# Side-chain recognition in a minibinder for thymidylate kinase

The target was a bacterial thymidylate kinase.

Target sequence: MKKPYVISFSGIDGSGKTTQMNNLYEYLSNKGFKVKTTKVQFSALEVIYEYCDRYFGDPCAYHELPPFIVRIGLAYDVTHHYLKIMKEVSEYDFLLCDRHKIDFIAYGMGYGCTKEEMEWVEKILSLVEEPNLIFYFDTELSLSQERILTRKEKEHRIDENIDILTKVRNMFEKIITNKENIQRINANNSKNEVFNEIKERFNSLFTIANNVDKIHFKEY

Starting minibinder: MTKYEMNMVLVSVYKKISGIMGTSESKEELKSEIREYLEEFKKENGDFSKEDLEEVESFVNTIIRSI

In silico complex, binder last:
């Protein structure tokens, strides 16, 4: 079965990854490629919201729960999502993912899951193939926090505490140290500058023939 | 059981525990109900290998310890 080239956009909340994913979507689509974007929808959070409302009087207080309860449910949602979508995208050239496995590992570790708990999280996620390429958004914590605080959509805030953002970013850095499919993006620059960096990194990894039907990795 | 089949079992187990979370009134009640569910699971799935039941039990106990 034909498989698209899978690119994830990963990093802490407020890093600008979604904007840049949409920019690459338009860029590749305008070049004539069939491109699909995807983002996991979390059904596990509905039950967690009810529990939080009952015990804390706030359905959005799930950060007060033991992190494993939340994180293992999210790992199942991620796994289900990607196993399903990979059967549905065989006709696409690219699949652009708003977060992927490493995000849910980094957030699990950053929220304080134990090693034993993370072994379960990773076991569940192991059914999902790694993306071919990860754009990791390297963002200063103050800038990420500022972007989070200015968002119009503040109804379900999973991570807005600077201490949590720090822990999650540190976990991303640990995860990516040994990965070869990572392109680190300086996400502190202007939106246009960040997108130019993404295009440069993308184009450096691909040799595109003069017709739009061919995509080749550089052989070096 | 295959790795995929075991993960589907664990998903089903998590979904049941999530339902218990939605109705439980305290941590102690939640842990007690999860333990009761585990014992019922083991009775209903006596055809599972010892190794497969131990994996499910380990998963459930990890959840209980996290609470």

All structures and binding effects described here were predicted by computation rather than measured in a laboratory.

## 1. S24D+E55V

The candidate S24D+E55V was far inferior to the starting design by the score. The binder's loop residue Ser24 had made a backbone hydrogen bond to target Tyr55, which aspartate only grazed. In helix 3, valine kept Glu55's contact with target Trp120 but could not replace its salt bridge to Lys123. Either loss may have contributed.

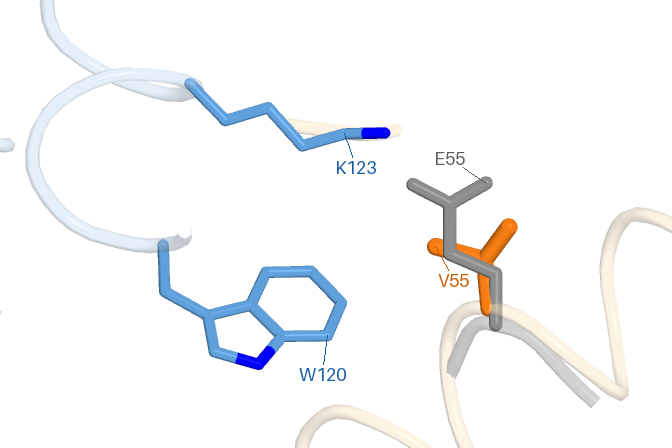
E55V beside target Trp120 and Lys123, with the old side chain gray, the new one orange and target residues blue. Only one of the repeated predictions is pictured each time, with dashes for its possible hydrogen bonds; some don't hold up in repeat predictions, and the text doesn't count them.

## 2. N7T

With N7T, the modelled interface improved, and the candidate became the incumbent. Like asparagine, threonine in helix 1 lay against target Ile124 and Leu127, and its methyl group plausibly suited these aliphatic neighbors better than an amide. Binder Leu10 also gained contact with target Lys123, and the backbone of binder Ser24 bonded to target Arg54.

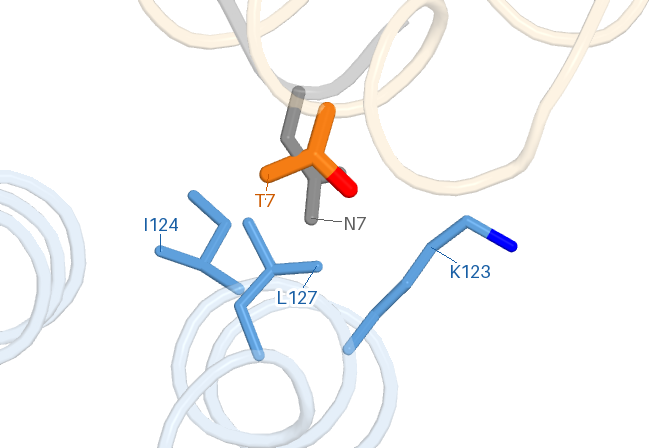
N7T with target Lys123, Ile124 and Leu127.

## 3. S24M+F59L

S24M+F59L came out far behind in the prediction. Methionine gave up the loop's backbone hydrogen bond to target Arg54 and only brushed Tyr51. In helix 3, Phe59 had rested on target Ile72 and Trp120, whereas leucine touched Phe68 and Trp120. The smaller side chain may have filled this hydrophobic site less well, although neither mutation was tested alone.

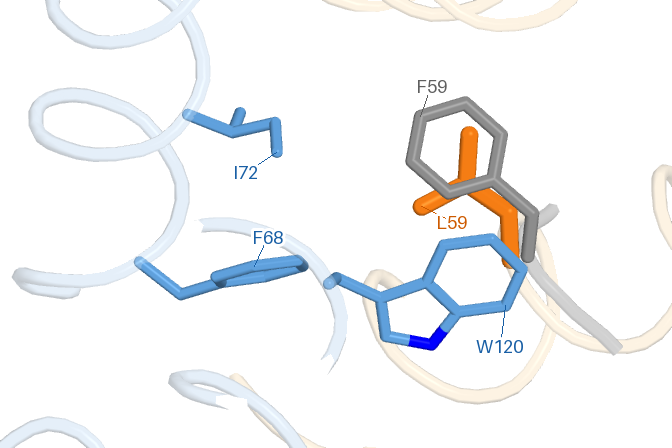
F59L with target Phe68, Ile72 and Trp120.

## 4. V11L+S18L

V11L+S18L was expected to be a stronger binder and became the incumbent. Leu11 preserved valine's packing on target Tyr76 and added a backbone hydrogen bond to it. Farther along helix 1, Leu18 settled against target Val47, which serine had scarcely reached. Binder Thr7 gained contact with Tyr76 while binder Lys15 lost it. Fuller hydrophobic coverage probably helped, but the credit belonged to the pair.

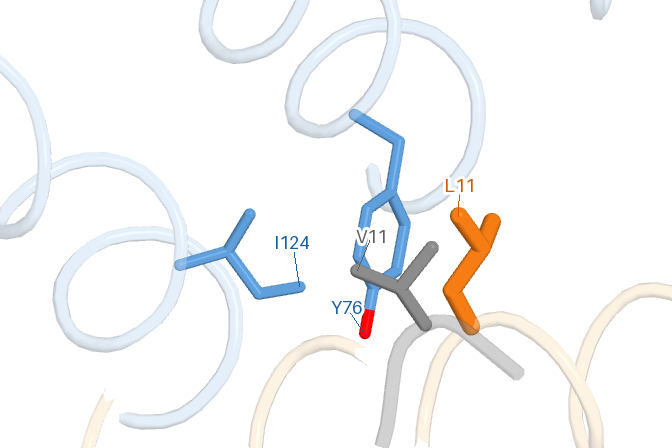
V11L with target Tyr76 and Ile124.

## 5. E25K

E25K left predicted affinity essentially unchanged and was not kept. The binder's loop glutamate had only skimmed target Tyr55, and lysine found no lasting partner. Charge apparently mattered little at this peripheral position. The neighboring Ser24 lost its backbone hydrogen bond to Tyr55 without evident cost.

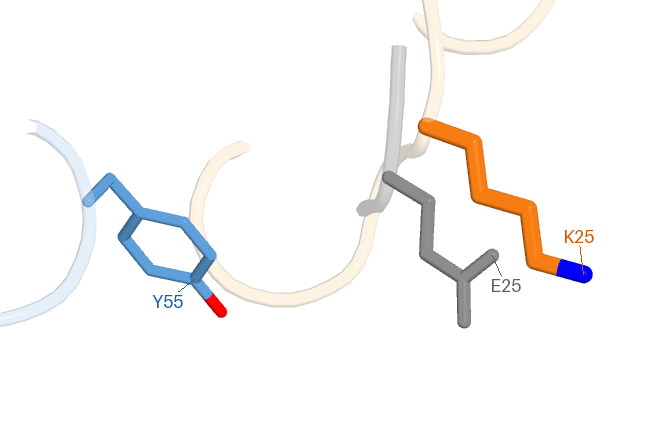
E25K near target Tyr55.

## 6. M21S+I63K

For M21S+I63K, the modelled interface deteriorated sharply. Met21 in helix 1 had packed against target Tyr51 and Ile69, and Ile63 in helix 3 against target Phe68. The candidate could not be placed reliably, so its new contacts were unknown. Exchanging these nonpolar side chains for a small hydroxyl group and a charge presumably weakened the packing.

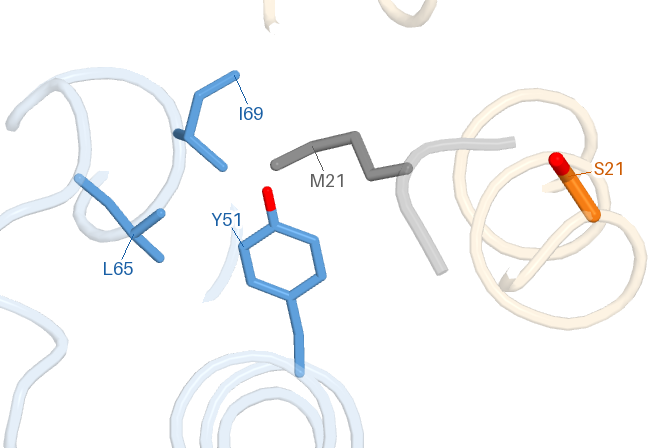
M21S with target Tyr51, Leu65 and Ile69, the variant laid onto the earlier design's pose.

## 7. Y4F

Y4F came out about level with the incumbent, which stayed. Near the start of helix 1, tyrosine had touched target Leu83 and Leu127, while phenylalanine retained only Leu127. Neither the hydroxyl group nor the Leu83 contact seemed important.

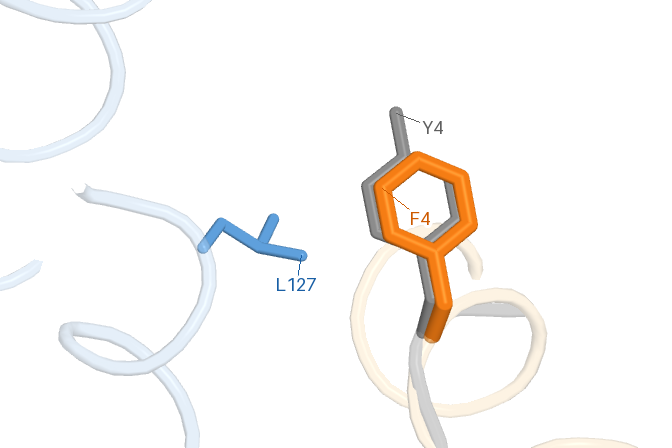
Y4F beside target Leu127, the old binder laid onto the new pose.

## 8. E55Y+F59R

Predicted affinity was much lower for E55Y+F59R, and no dependable binding arrangement emerged. In the incumbent's helix 3, Glu55 had paired with target Lys123 and, like Phe59, packed on Trp120. Tyrosine removed the negative charge, while arginine put a positive one where a ring had met target Ile72. Either could have disrupted this patch.

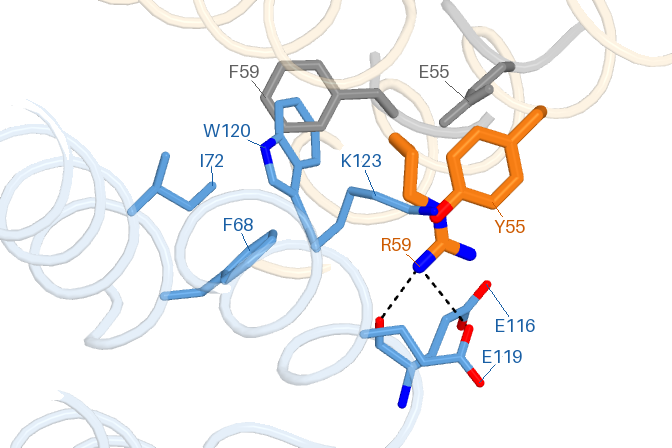
E55Y+F59R with target Phe68, Ile72, Glu116, Glu119, Trp120 and Lys123.

## 9. L11I+S24E

The score barely distinguished L11I+S24E from the incumbent, which was retained. Ile11 still packed on target Tyr76 and reached Ile124, although the backbone hydrogen bonds from binder positions 7 and 11 to Tyr76 disappeared. Glu24 lost the loop's bond to target Tyr55. Unless opposing effects cancelled, these bonds and the serine itself were dispensable.

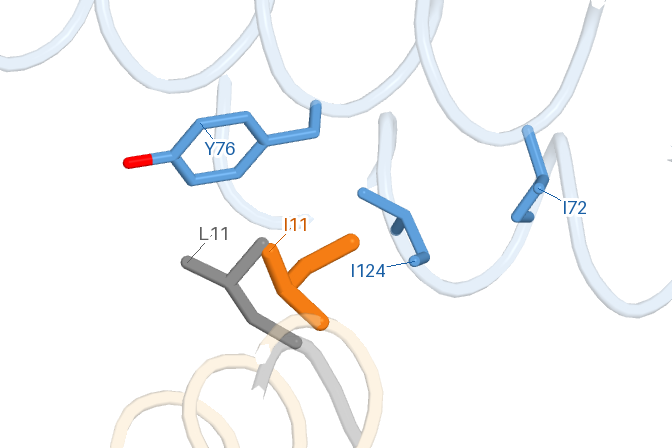
L11I with target Ile72, Tyr76 and Ile124.

## 10. L11F

L11F made no appreciable difference to the prediction and was set aside. Phenylalanine maintained the packing on target Tyr76 without leucine's backbone hydrogen bond. Binder Met8 replaced Thr7 against that tyrosine, and binder Thr62 gained a hydrogen bond to target Glu116. Position 11 appeared to accept hydrophobic side chains of different shapes.

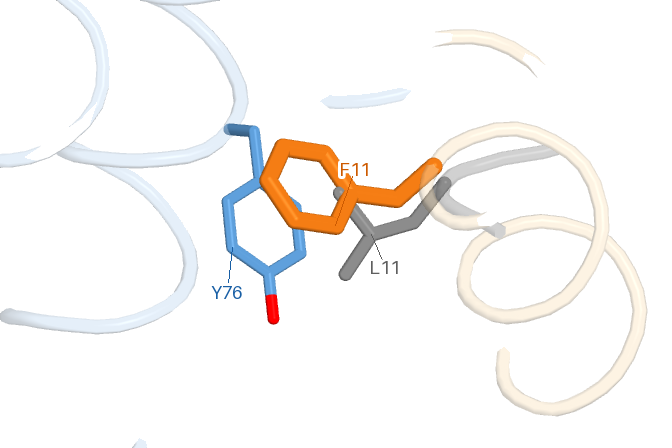
L11F against target Tyr76.

## 11. L18I+F59W

L18I+F59W was expected to be a weaker binder than the incumbent. Ile18 touched target Val47 as leucine had. Trp59 kept phenylalanine's partners, target Ile72 and Trp120, and extended to Phe68, Tyr76 and Ile124. The broader contact did not explain the decline. The larger ring may have crowded the site, or isoleucine's branching may have fitted helix 1 poorly.

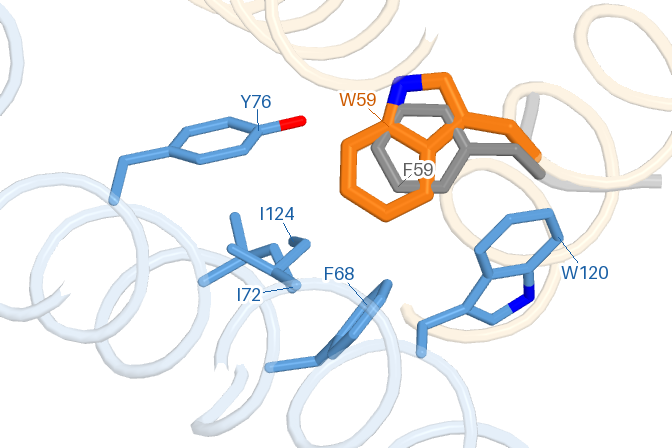
F59W among target Phe68, Ile72, Tyr76, Trp120 and Ile124.

## 12. S58P+R65K

S58P+R65K proved inferior by the score. Pro58 touched target Trp120 just as serine had, but proline lacks a backbone NH and may have strained helix 3. Lys65 did not reproduce arginine's salt bridge with target Glu116 and made only glancing contact with Pro66. Conserving the charge had not conserved the interaction.

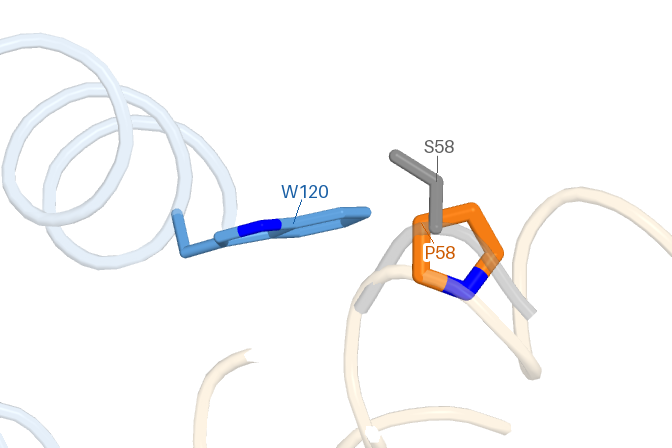
S58P beside target Trp120.

## 13. I63R

With I63R alone, predicted affinity was far lower, and the binder's placement became uncertain. Isoleucine in helix 3 had packed against target Phe68, a nonpolar surface probably ill suited to a long, charged side chain. This suggested that the lysine at the same position could have sufficed to undermine M21S+I63K.

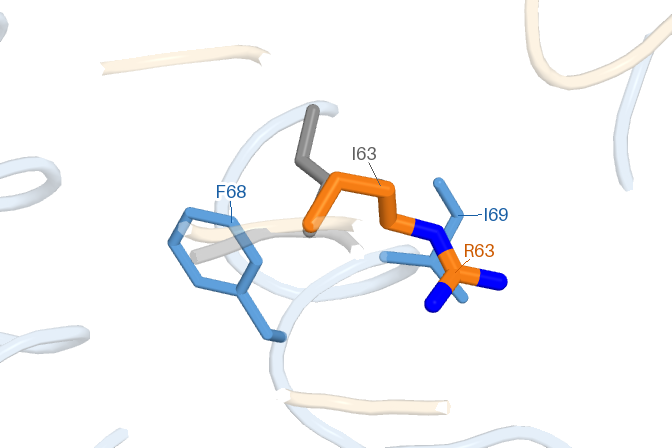
I63R with target Phe68 and Ile69.

## 14. L18Y

The modelled interface deteriorated greatly with L18Y. Leucine had rested on target Val47. Tyrosine added packing on Ala44 and Ile48 and hydrogen bonded to the target backbone at Ser43 and Ala44, while binder Thr7 left target Tyr76. The contacts alone did not account for so large a decline, but the bulky ring may have forced a poorer fit along helix 1.

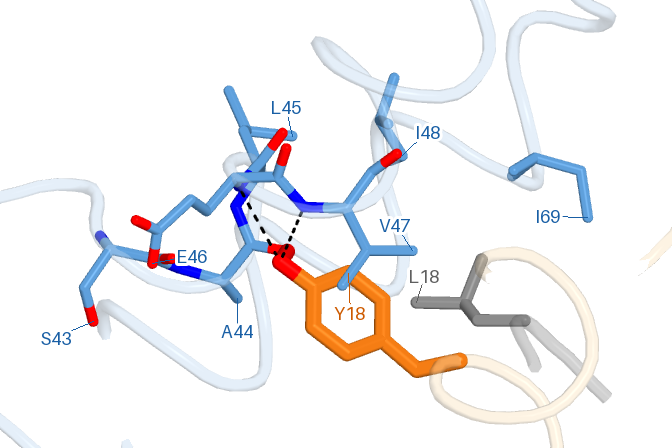
L18Y with target residues Ser43 through Ile48 and Ile69.

## 15. K3E+Y4E

K3E+Y4E came out ahead in the prediction and became the incumbent. At the start of helix 1, Lys3 had hydrogen bonded to target Ser126 and touched Leu127, whereas Glu3 formed a salt bridge with target Lys123. Glu4 kept tyrosine's contact with Leu127 but lost Leu83. The binder shifted, bringing its Met8, Leu10 and Leu11 against target Leu127, Lys123 and Thr79, respectively, and giving up the backbone bonds to Tyr76. Charge complementarity and repacking may both have helped.

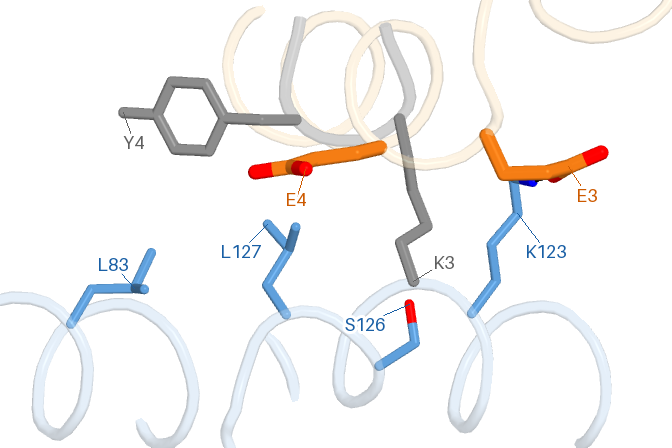
K3E+Y4E with target Leu83, Lys123, Ser126 and Leu127.

## The final design

The best design carried K3E+Y4E+N7T+V11L+S18L. It was far superior to the start by the score, and its interface was predicted with confidence.

Final sequence: MTEEEMTMVLLSVYKKILGIMGTSESKEELKSEIREYLEEFKKENGDFSKEDLEEVESFVNTIIRSI

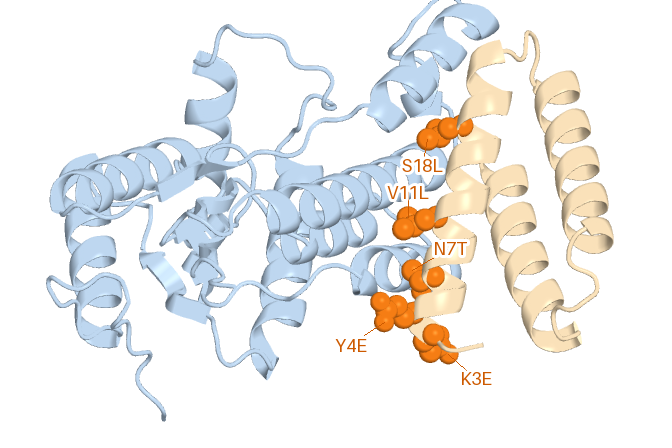
The final complex, with the target pale blue, the binder pale orange and side chains that differ from the start shown as orange spheres.

## What the predictions favored

The predictions favored a largely hydrophobic face on helix 1. Binder Thr7 met target Ile124 and Leu127, and Tyr14, never varied, covered Ile72, Gly73 and Tyr76. Position 11 accepted leucine, isoleucine or phenylalanine against Tyr76. Position 18 fared best with leucine against Val47, and Met21 packed nearby on Val47, Ile48 and Tyr51.

On helix 3, they favored keeping Phe59 against target Ile72 and Trp120, although its replacements were tested only in pairs. Position 63 appeared to need a nonpolar side chain, even though Ile63 was not among the final design's direct contacts.

The preferred charges were complementary: binder Glu3 and Glu55 with target Lys123, and binder Arg65 with target Glu116. Positions 4, 24 and 25 appeared more tolerant. The clearest changes to avoid were arginine at 63 and tyrosine at 18, with paired mutations also casting doubt on proline within helix 3 and on removing salt bridges. Additional contacts alone did not ensure higher predicted affinity.